The target is the probable chorismate pyruvate-lyase of Psychrobacter cryohalolentis: MISHLSCITNSLPPTELLPWLNIEGSLTALLEVKAGRPLLVERRFEGYRLLSLAQKKQLGIKGAALSHPRLAWVREVYLYGNDELPWVQAQSLFPLSSLKGSARRLQQLKSTPIGYVLFNRSRTLPNQRSIKHTADGWQRQTLYDWHGRSLLISETFLPRFCEKQLDI

The starting binder is a 122-residue nanobody: EVQVVESGGGLVQPGGSLRLSCAASGFDFSSVSYDIGWYRQAPGNQHERVAIIFSSGSTEYPDSVKGRFTISRDNAKNTGYLQMNSLKSEDTAVYYCATYIFLPGGWFKDYWGQGTQVTVSS

Here is the predicted structure of the unmutated complex.
């Protein structure tokens, strides 16, 4: 109901979702508190993909460089809280330039939520964030500066999370 | 850098009035569509949106404040206002202003102030 009305007049997130969309630190940590246990990670895809024009713009690429092909390591997961259905669908994009030295461990996460690695030394990271209402749910997309390295993380809050945990 | 600053909070008796201001700066607001919203949070409660004014000038209010609160905007100053009348003790909360700046492709950024305390006490 509310999301359809928002699409007609102006789409804004439900107020119950705002703390989740806007948390500056680890979403993983907040989700684990809500679940009462560690998240379960289902790995849907990992591999190299060419960045789309939209993804290049979201990474801050400008001008003539937008026409250049760019390869990134892509990881797509479902995150499960305490439920049979996933709460969050996440995509992580690591441009090849960001995967130097110790950062190559980001290609070896397996079933570890990326938030454990990103926030293991700091509660927050420098970032830029945008929000969009997608067909699958409300999505936040964050460009993180992780120790001088750019990475783009998209997290979509799925219907089970909104319905069961936020009663919307 | 975009900044959003609230002012106008304070202590007021039941039945009284306050006017909150929300000044936005640090962006070329003439080149974008943006909405201004007021939210509140009392201890132990979730955030509640109490008013929104869209770039079109349209407004929306929840039933809890309809008829008592009025949102307006002055686009020349990039400032939103919340006139709060007939205040009740249940209106006691920290009030936050949010500015939603719309971007191509259906994306937006939201910018929030630090909040201003409103206390309605007999």
């Amino acid at each position: 109901m509310i999301s359809h009305l928002s699409c007609i007049t102006n789409s804004l997130p439900p107020t119950e979702l705002l703390p989740w969309l806007n948390i500056e630190g680890s979403l993983t940590a907040l989700l684990e508190v809500k679940a009462g246990r560690p998240l379960l990670v289902e790995r849907r895809f990992e591999g190299y993909r060419l960045l789309s024009l939209a993804q290049k713009k979201q990474l801050g690429i400008k001008g003539a460089a937008l026409s250049h092909p760019r390869l990134a390591w892509v990881r797509e997961v479902y995150l499960y809280g305490n439920d049979e259905l996933p709460w969050v669908q996440a995509q992580s994009l690591f441009p090849l330039s960001s995967l130097k030295g110790s950062a190559r461990r980001l290609q070896q996460l397996k079933s570890t939520p990326i938030g454990y690695v990103l926030f293991n030394r700091s509660r927050t990271l420098p970032n830029q964030r945008s929000i969009k209402h997608t067909a699958d749910g409300w999505q936040r997309q964050t460009l993180y500066d992780w120790h001088g390295r750019s990475l783009l993380i998209s997290e979509t809050f799925l219907p089970r999370f909104c319905e069961k945990q936020l009663d919307i | 850098e975009v900044q959003v600053v609230e002012s106008g909070g304070g202590l007021v008796q039941p039945g009284g009035s306050l006017r909150l201001s929300c000044a936005a700066s640090g962006f070329d607001f003439s080149s974008v569509s943006y909405d201004i919203g007021w939210y509140r949070q009392a201890p132990g409660n979730q955030h509640e949106r109490v008013a929104i004014i869209f770039s079109s000038g349209s407004t929306e209010y929840p039933d809890s404040v309809k008829g008592r609160f009025t949102i307006s905007r002055d686009n020349a100053k990039n400032t939103g206002y919340l006139q709060m009348n007939s205040l009740k003790s249940e209106d006691t909360a920290v009030y936050y202003c949010a500015t939603y700046i719309f971007l191509p492709g259906g994306w937006f950024k939201d910018y929030w102030g630090q909040g201003t305390q409103v206390t309605v006490s007999s």

The site combines a target strand, running from Gln128 to Lys132, with a nearby loop (Leu12, Pro13) and helix (Thr15, Leu18, Asn22). The binder's CDR3 loop lies along the strand, where its Trp107 packs and its Phe108 forms a backbone hydrogen bond with target Ile131. Binder framework residues Tyr39 and Trp112 rest against the helix.

Nothing here has been measured: both structures and outcomes are computed predictions. Numbering runs sequentially along each chain and follows no antibody scheme. All substitutions are in the binder, and each variant is built on the current lead, initially the starting design.

## Variant 1: positions 33 and 109

Q: Are Ser33Glu and Lys109Arg predicted to sacrifice binding strength?

A: Yes, a great deal of predicted strength is sacrificed. In the current lead, Ser33 in CDR1 has no steady contact, while Lys109 in CDR3 hydrogen-bonds to the backbone of target Arg129. The variant cannot be placed reliably on the target, so its contacts cannot tell us which substitution is responsible.

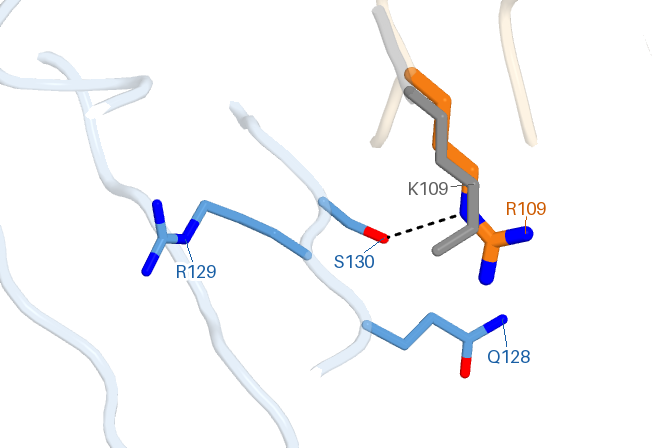
Lys109Arg near target Gln128, Arg129 and Ser130, with the old side chain in gray, the new one in orange and target residues in blue. Dashes in these pictures mark polar contacts in a single prediction; only those that persist from model to model count as bonds in the text.

## Variant 2: positions 54 and 100

Q: Does the variant with Phe54Asn and Tyr100Val lose predicted affinity?

A: Yes, predicted affinity falls sharply, and no dependable binding arrangement emerges. In the current lead, Tyr100 in CDR3 rests on target Leu12, which Phe54 in CDR2 also grazes. Removing both rings may leave too little nonpolar surface to cover that leucine.

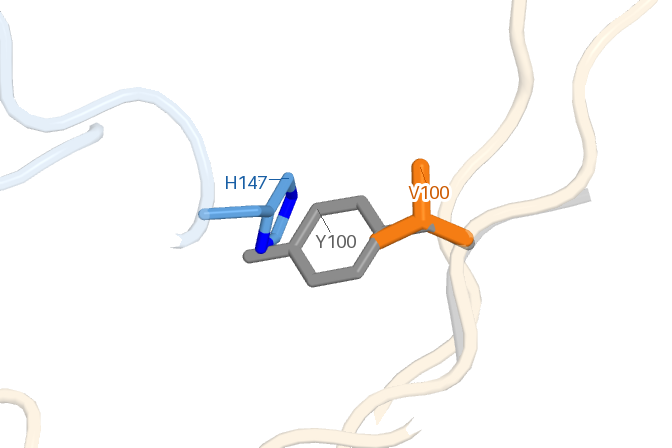
Tyr100Val and target His147, with the old binder overlaid on the new pose.

## Variant 3: positions 103 and 107

Q: Is Leu103Tyr with Trp107Tyr predicted to improve on the current lead?

A: No, it is a large step backward, leaving the binder's position uncertain. Leu103 only brushes target Ser130, but Trp107 spreads across target Ser130, Ile131, Lys132 and Gln141. Tyrosine's smaller ring plausibly cannot fill that role, though the change at 103 may also matter.

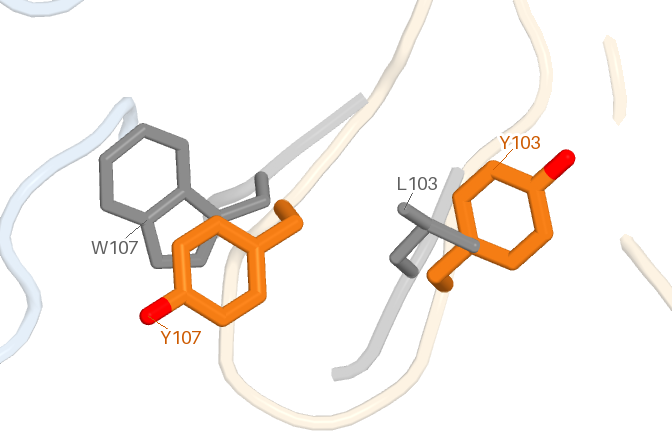
Trp107Tyr and Leu103Tyr, with the old binder overlaid on the new pose.

## Variant 4: positions 100, 106, 107 and 110

Q: Do Tyr100Phe, Gly106Asp, Trp107Ser and Asp110Val sacrifice modelled binding strength?

A: Yes, modelled strength drops steeply, with no trustworthy complex to inspect. Serine removes the broad Trp107 ring from the target strand, and valine cannot reproduce Asp110's hydrogen bond to target Asn22. Position 106 gains a charge beside target Ile131 and Lys132, while the ring on target Leu12 loses its hydroxyl. Any of these could contribute.

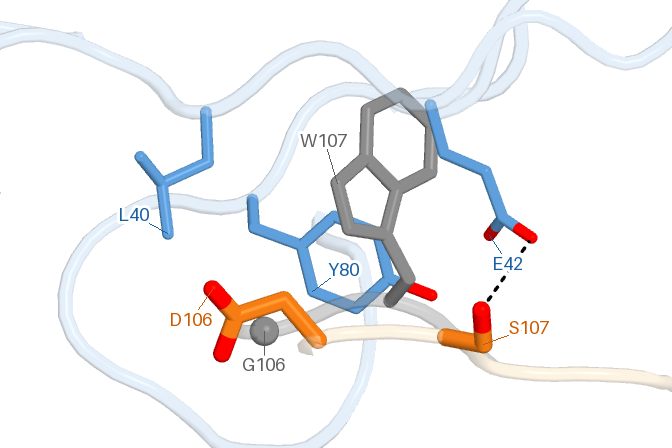
Trp107Ser and Gly106Asp with target Leu40, Glu42 and Tyr80, the old binder overlaid on the new pose.

## Variant 5: positions 54 and 109

Q: Is the variant with Phe54Tyr and Lys109Leu expected to lose affinity?

A: Yes, a large loss is expected, and the starting design remains the current lead. Leucine cannot donate Lys109's side-chain hydrogen bond to the backbone of target Arg129, and tyrosine adds a polar group to a ring that grazes target Leu12. Without a reliable placement, both explanations are tentative.

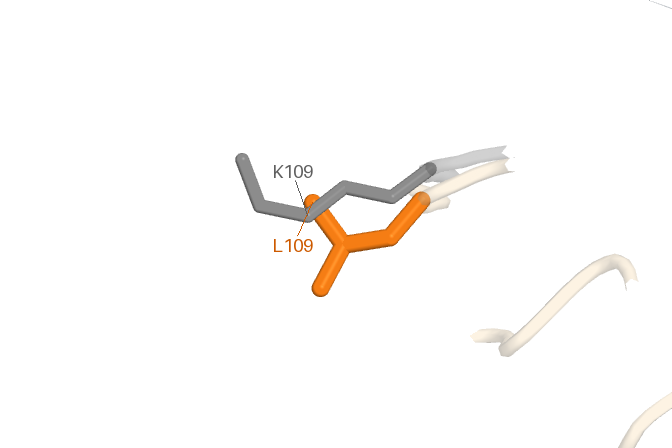
Lys109Leu, with the old binder overlaid on the new pose.

## Variant 6: positions 102 and 109

Q: Is Phe102Tyr with Lys109Arg a predicted improvement on the current lead?

A: Yes, an improvement, and both substitutions carry forward. Arg109 trades lysine's bond to the target Arg129 backbone for hydrogen bonds and packing with target Gln128 and Ser130. Its flat guanidinium group, rich in donors, seems well suited to this polar stretch. Tyr102 only brushes target Leu12, as phenylalanine does.

Variant 1 also contains Arg109, so context matters: Glu33 may be harmful there, Tyr102 may be helpful here, or both.

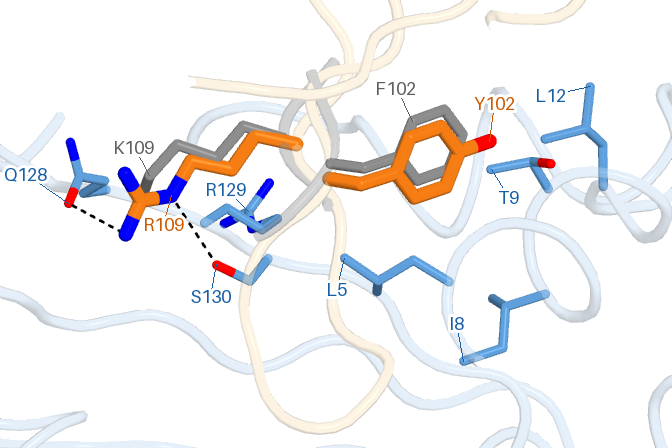
Lys109Arg and Phe102Tyr, with target residues including Leu12, Gln128, Arg129 and Ser130.

## Variant 7: positions 102 and 110

Q: Do Tyr102Asn and Asp110His sacrifice predicted binding strength?

A: Yes, predicted strength is sacrificed. His110 keeps the hydrogen bond to target Asn22 and adds packing against it and target Ile131, while binder Gln46 reaches target Glu16. Asn102 loses the light touch on target Leu12. Tyrosine may matter more than that touch suggests, but the contacts do not explain the decline.

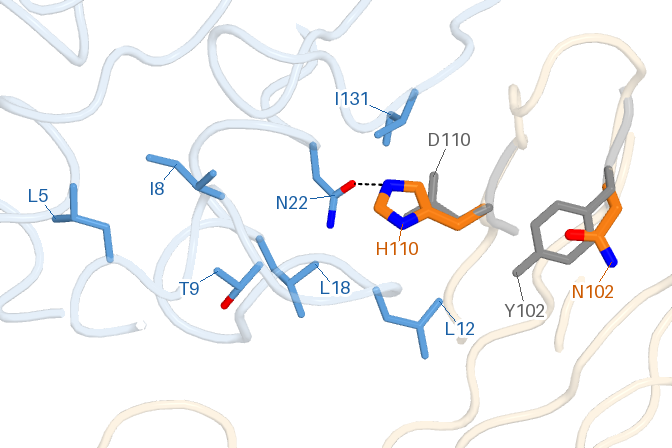
Asp110His and Tyr102Asn, with target residues including Leu12, Leu18, Asn22 and Ile131.

## Variant 8: positions 100 and 110

Q: Does the variant with Tyr100Phe and Asp110Leu lose computed affinity?

A: No, it gains computed affinity and becomes the current lead. Where Tyr100 by now only grazes target Leu12, Phe100 packs against target Leu12 and Leu18. Leu110 gives up the hydrogen bond to target Asn22 and settles against target Leu18 and Ile131.

Together they appear to match a nonpolar patch with nonpolar side chains, enough to offset the further loss of Arg109's hydrogen bond to target Ser130.

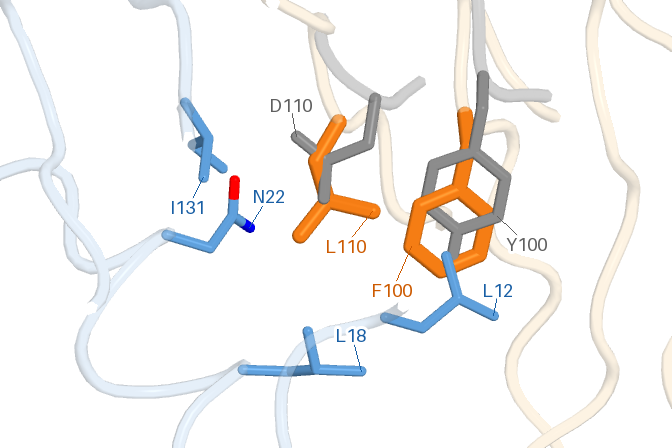
Asp110Leu and Tyr100Phe, with target Leu12, Leu18, Asn22 and Ile131.

## Variant 9: positions 54, 58, 100 and 102

Q: Are Phe54Arg, Ser58Gly, Phe100Tyr and Tyr102His predicted to improve on the current lead?

A: No, they are probably a step backward. Arg54 skims target Ser11 and Leu12, position 58 stays out of contact, and His102 slips away from target Leu12. Tyr100 adds target Pro13 to its packing, and binder Arg49 hydrogen-bonds to that proline's backbone. However, binder Phe108 shifts from target Pro13 to Leu12, and binder Leu110 leaves target Ile131. Those rearrangements may outweigh the gains.

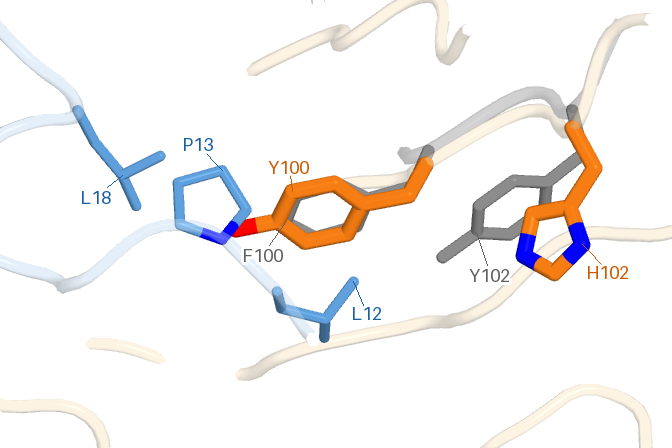
Phe100Tyr and Tyr102His, with target Leu12, Pro13 and Leu18.

## Variant 10: positions 28, 56, 101 and 105

Q: Do Asp28Thr, Ser56Lys, Ile101Val and Gly105Glu sacrifice modelled binding strength?

A: No, modelled strength improves slightly, and all four carry forward. Positions 28 in CDR1, 56 in CDR2 and 101 in CDR3 have no steady target contact before or after. Glu105 keeps glycine's backbone hydrogen bond to target Lys132. A negative charge might suit the neighbourhood of that lysine, but the contacts do not account for the small gain.

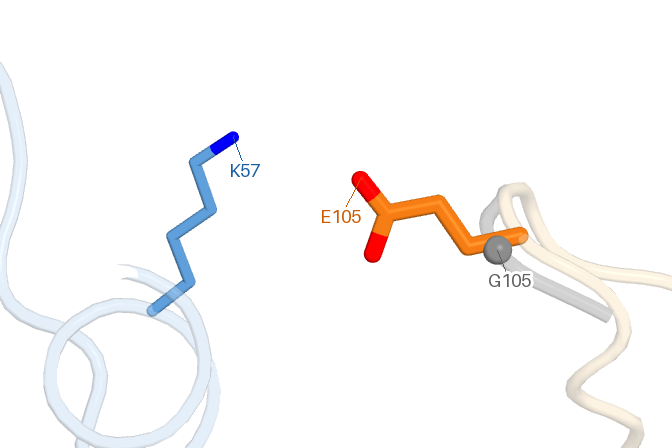
Gly105Glu, with target Lys57.

## Variant 11: positions 56, 102, 105 and 110

Q: Does the variant with Lys56Ser, Tyr102His, Glu105Gly and Leu110Ile lose predicted affinity?

A: Yes, predicted affinity is lost. In the current lead, Leu110 lies against target Asn22 and Ile131, whereas Ile110 reaches only the latter. Binder Phe100 also leaves target Leu18, and His102 loses touch with target Leu12. The reversions at 56 and 105 leave their own contacts unchanged.

Isoleucine branches closer to the backbone and may fit this patch less well, although it is not tested alone. New contacts from binder Arg49 to target Leu12 and Pro13, and from binder Arg109 to target Ser130, do not rescue the variant.

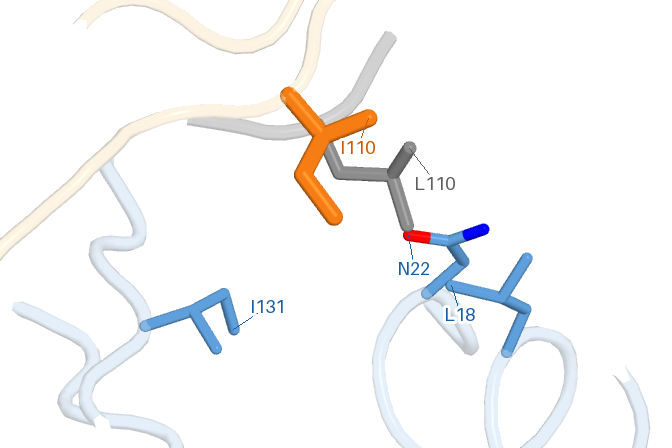
Leu110Ile, with target Leu18, Asn22 and Ile131.

## Variant 12: positions 54 and 108

Q: Is Phe54Met with Phe108Val a predicted improvement on the current lead?

A: No, a step backward. Met54 grazes target Leu12 much as phenylalanine does. Val108 keeps the backbone hydrogen bond and packing with target Ile131 but no longer reaches target Pro13 or Trp138, and binder Leu110 loses target Ile131. Valine seems too short to span this surface, and new contacts from binder Gln41 and Gln46 around target Gln165 and Asp167 do not compensate.

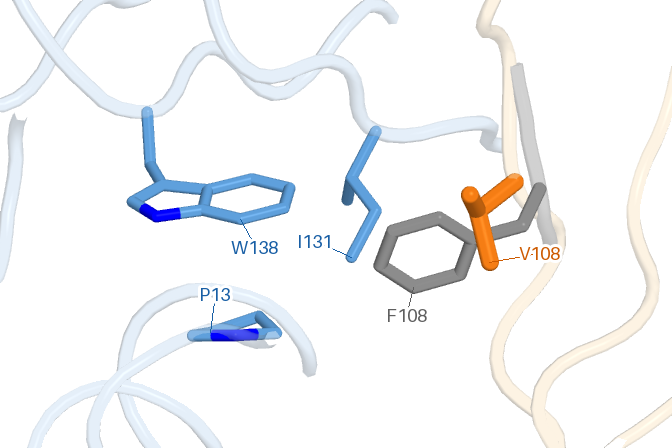
Phe108Val, with target Pro13, Ile131 and Trp138.

## Variant 13: positions 100, 102, 109 and 110

Q: Do Phe100Tyr, Tyr102Phe, Arg109Lys and Leu110Asp sacrifice computed binding strength?

A: Yes, computed strength falls a long way, and the binder has no reliable placement. These reversions undo variants 6 and 8, replacing side chains that meet target Leu12, Leu18, Asn22, Gln128 and Ile131. The substitutions kept from variant 10 apparently cannot stand in for them.

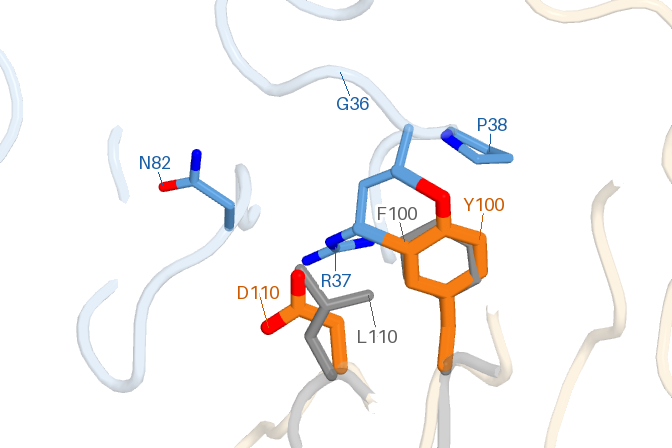
Phe100Tyr and Leu110Asp with target Gly36, Arg37, Pro38 and Asn82, the old binder overlaid on the new pose.

## Variant 14: positions 56, 100, 102 and 109

Q: Is the variant with Lys56Ser, Phe100Tyr, Tyr102Phe and Arg109Leu expected to lose affinity?

A: Yes, a loss is expected. Leu109 rests on target Ser130 but gives up arginine's hydrogen bond and packing with target Gln128. Tyr100 keeps target Leu12 but loses target Leu18, and position 56 remains out of contact. These losses seem to outweigh new packing by Phe102 on target Asn10 and Leu12, and by binder Phe54 and Glu60 on target Leu5.

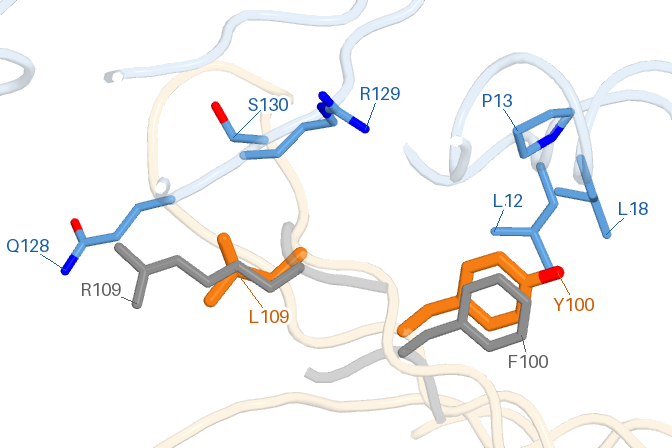
Phe100Tyr and Arg109Leu, with target residues including Leu12, Leu18, Gln128 and Ser130.

## What this target wants

The best design is variant 10, which has a confidently modelled interface and is predicted to be far better than the start. It carries Asp28Thr, Ser56Lys, Tyr100Phe, Ile101Val, Phe102Tyr, Gly105Glu, Lys109Arg and Asp110Leu.

Its sequence is: EVQVVESGGGLVQPGGSLRLSCAASGFTFSSVSYDIGWYRQAPGNQHERVAIIFSKGSTEYPDSVKGRFTISRDNAKNTGYLQMNSLKSEDTAVYYCATFVYLPEGWFRLYWGQGTQVTVSS

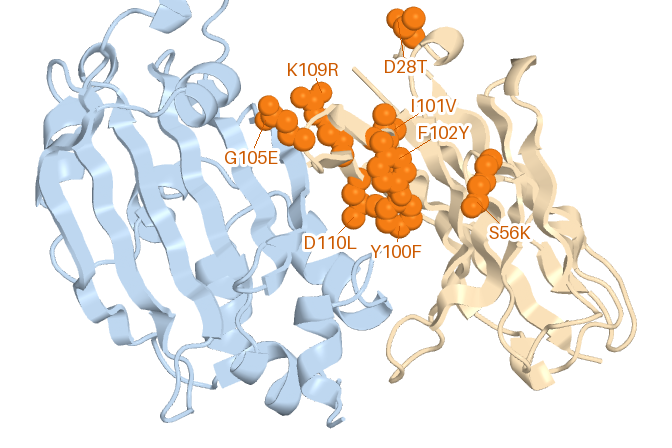
The whole final complex, with the target in pale blue, the binder in pale orange and side chains that differ from the start as orange spheres.

The predictions favor a CDR3 anchored to the target strand by large aromatic side chains: Trp107 across target Ser130 to Lys132, and Phe108 against target Pro13, Ile131 and Trp138. Backbone hydrogen bonds from binder positions 105 and 108 support this arrangement, while framework Tyr39, His47 and Trp112 cover the target helix at Thr15, Leu18 and Pro19.

Around that anchor, they favor nonpolar Phe100 on target Leu12 and Leu18, Leu110 against target Asn22 and Ile131, and a long hydrogen-bond donor, Arg109, at target Gln128. Tyr102 is worth keeping too, though its contacts do not show why.

Because no variant changes just one residue of its lead, these preferences are inferences from combinations. They argue against shrinking the rings at binder positions 107 and 108, putting leucine at 109, restoring the hydroxyl at 100, or replacing Leu110 with a polar or beta-branched residue. Extra contacts at the edges are not predicted to make up for weakening this core.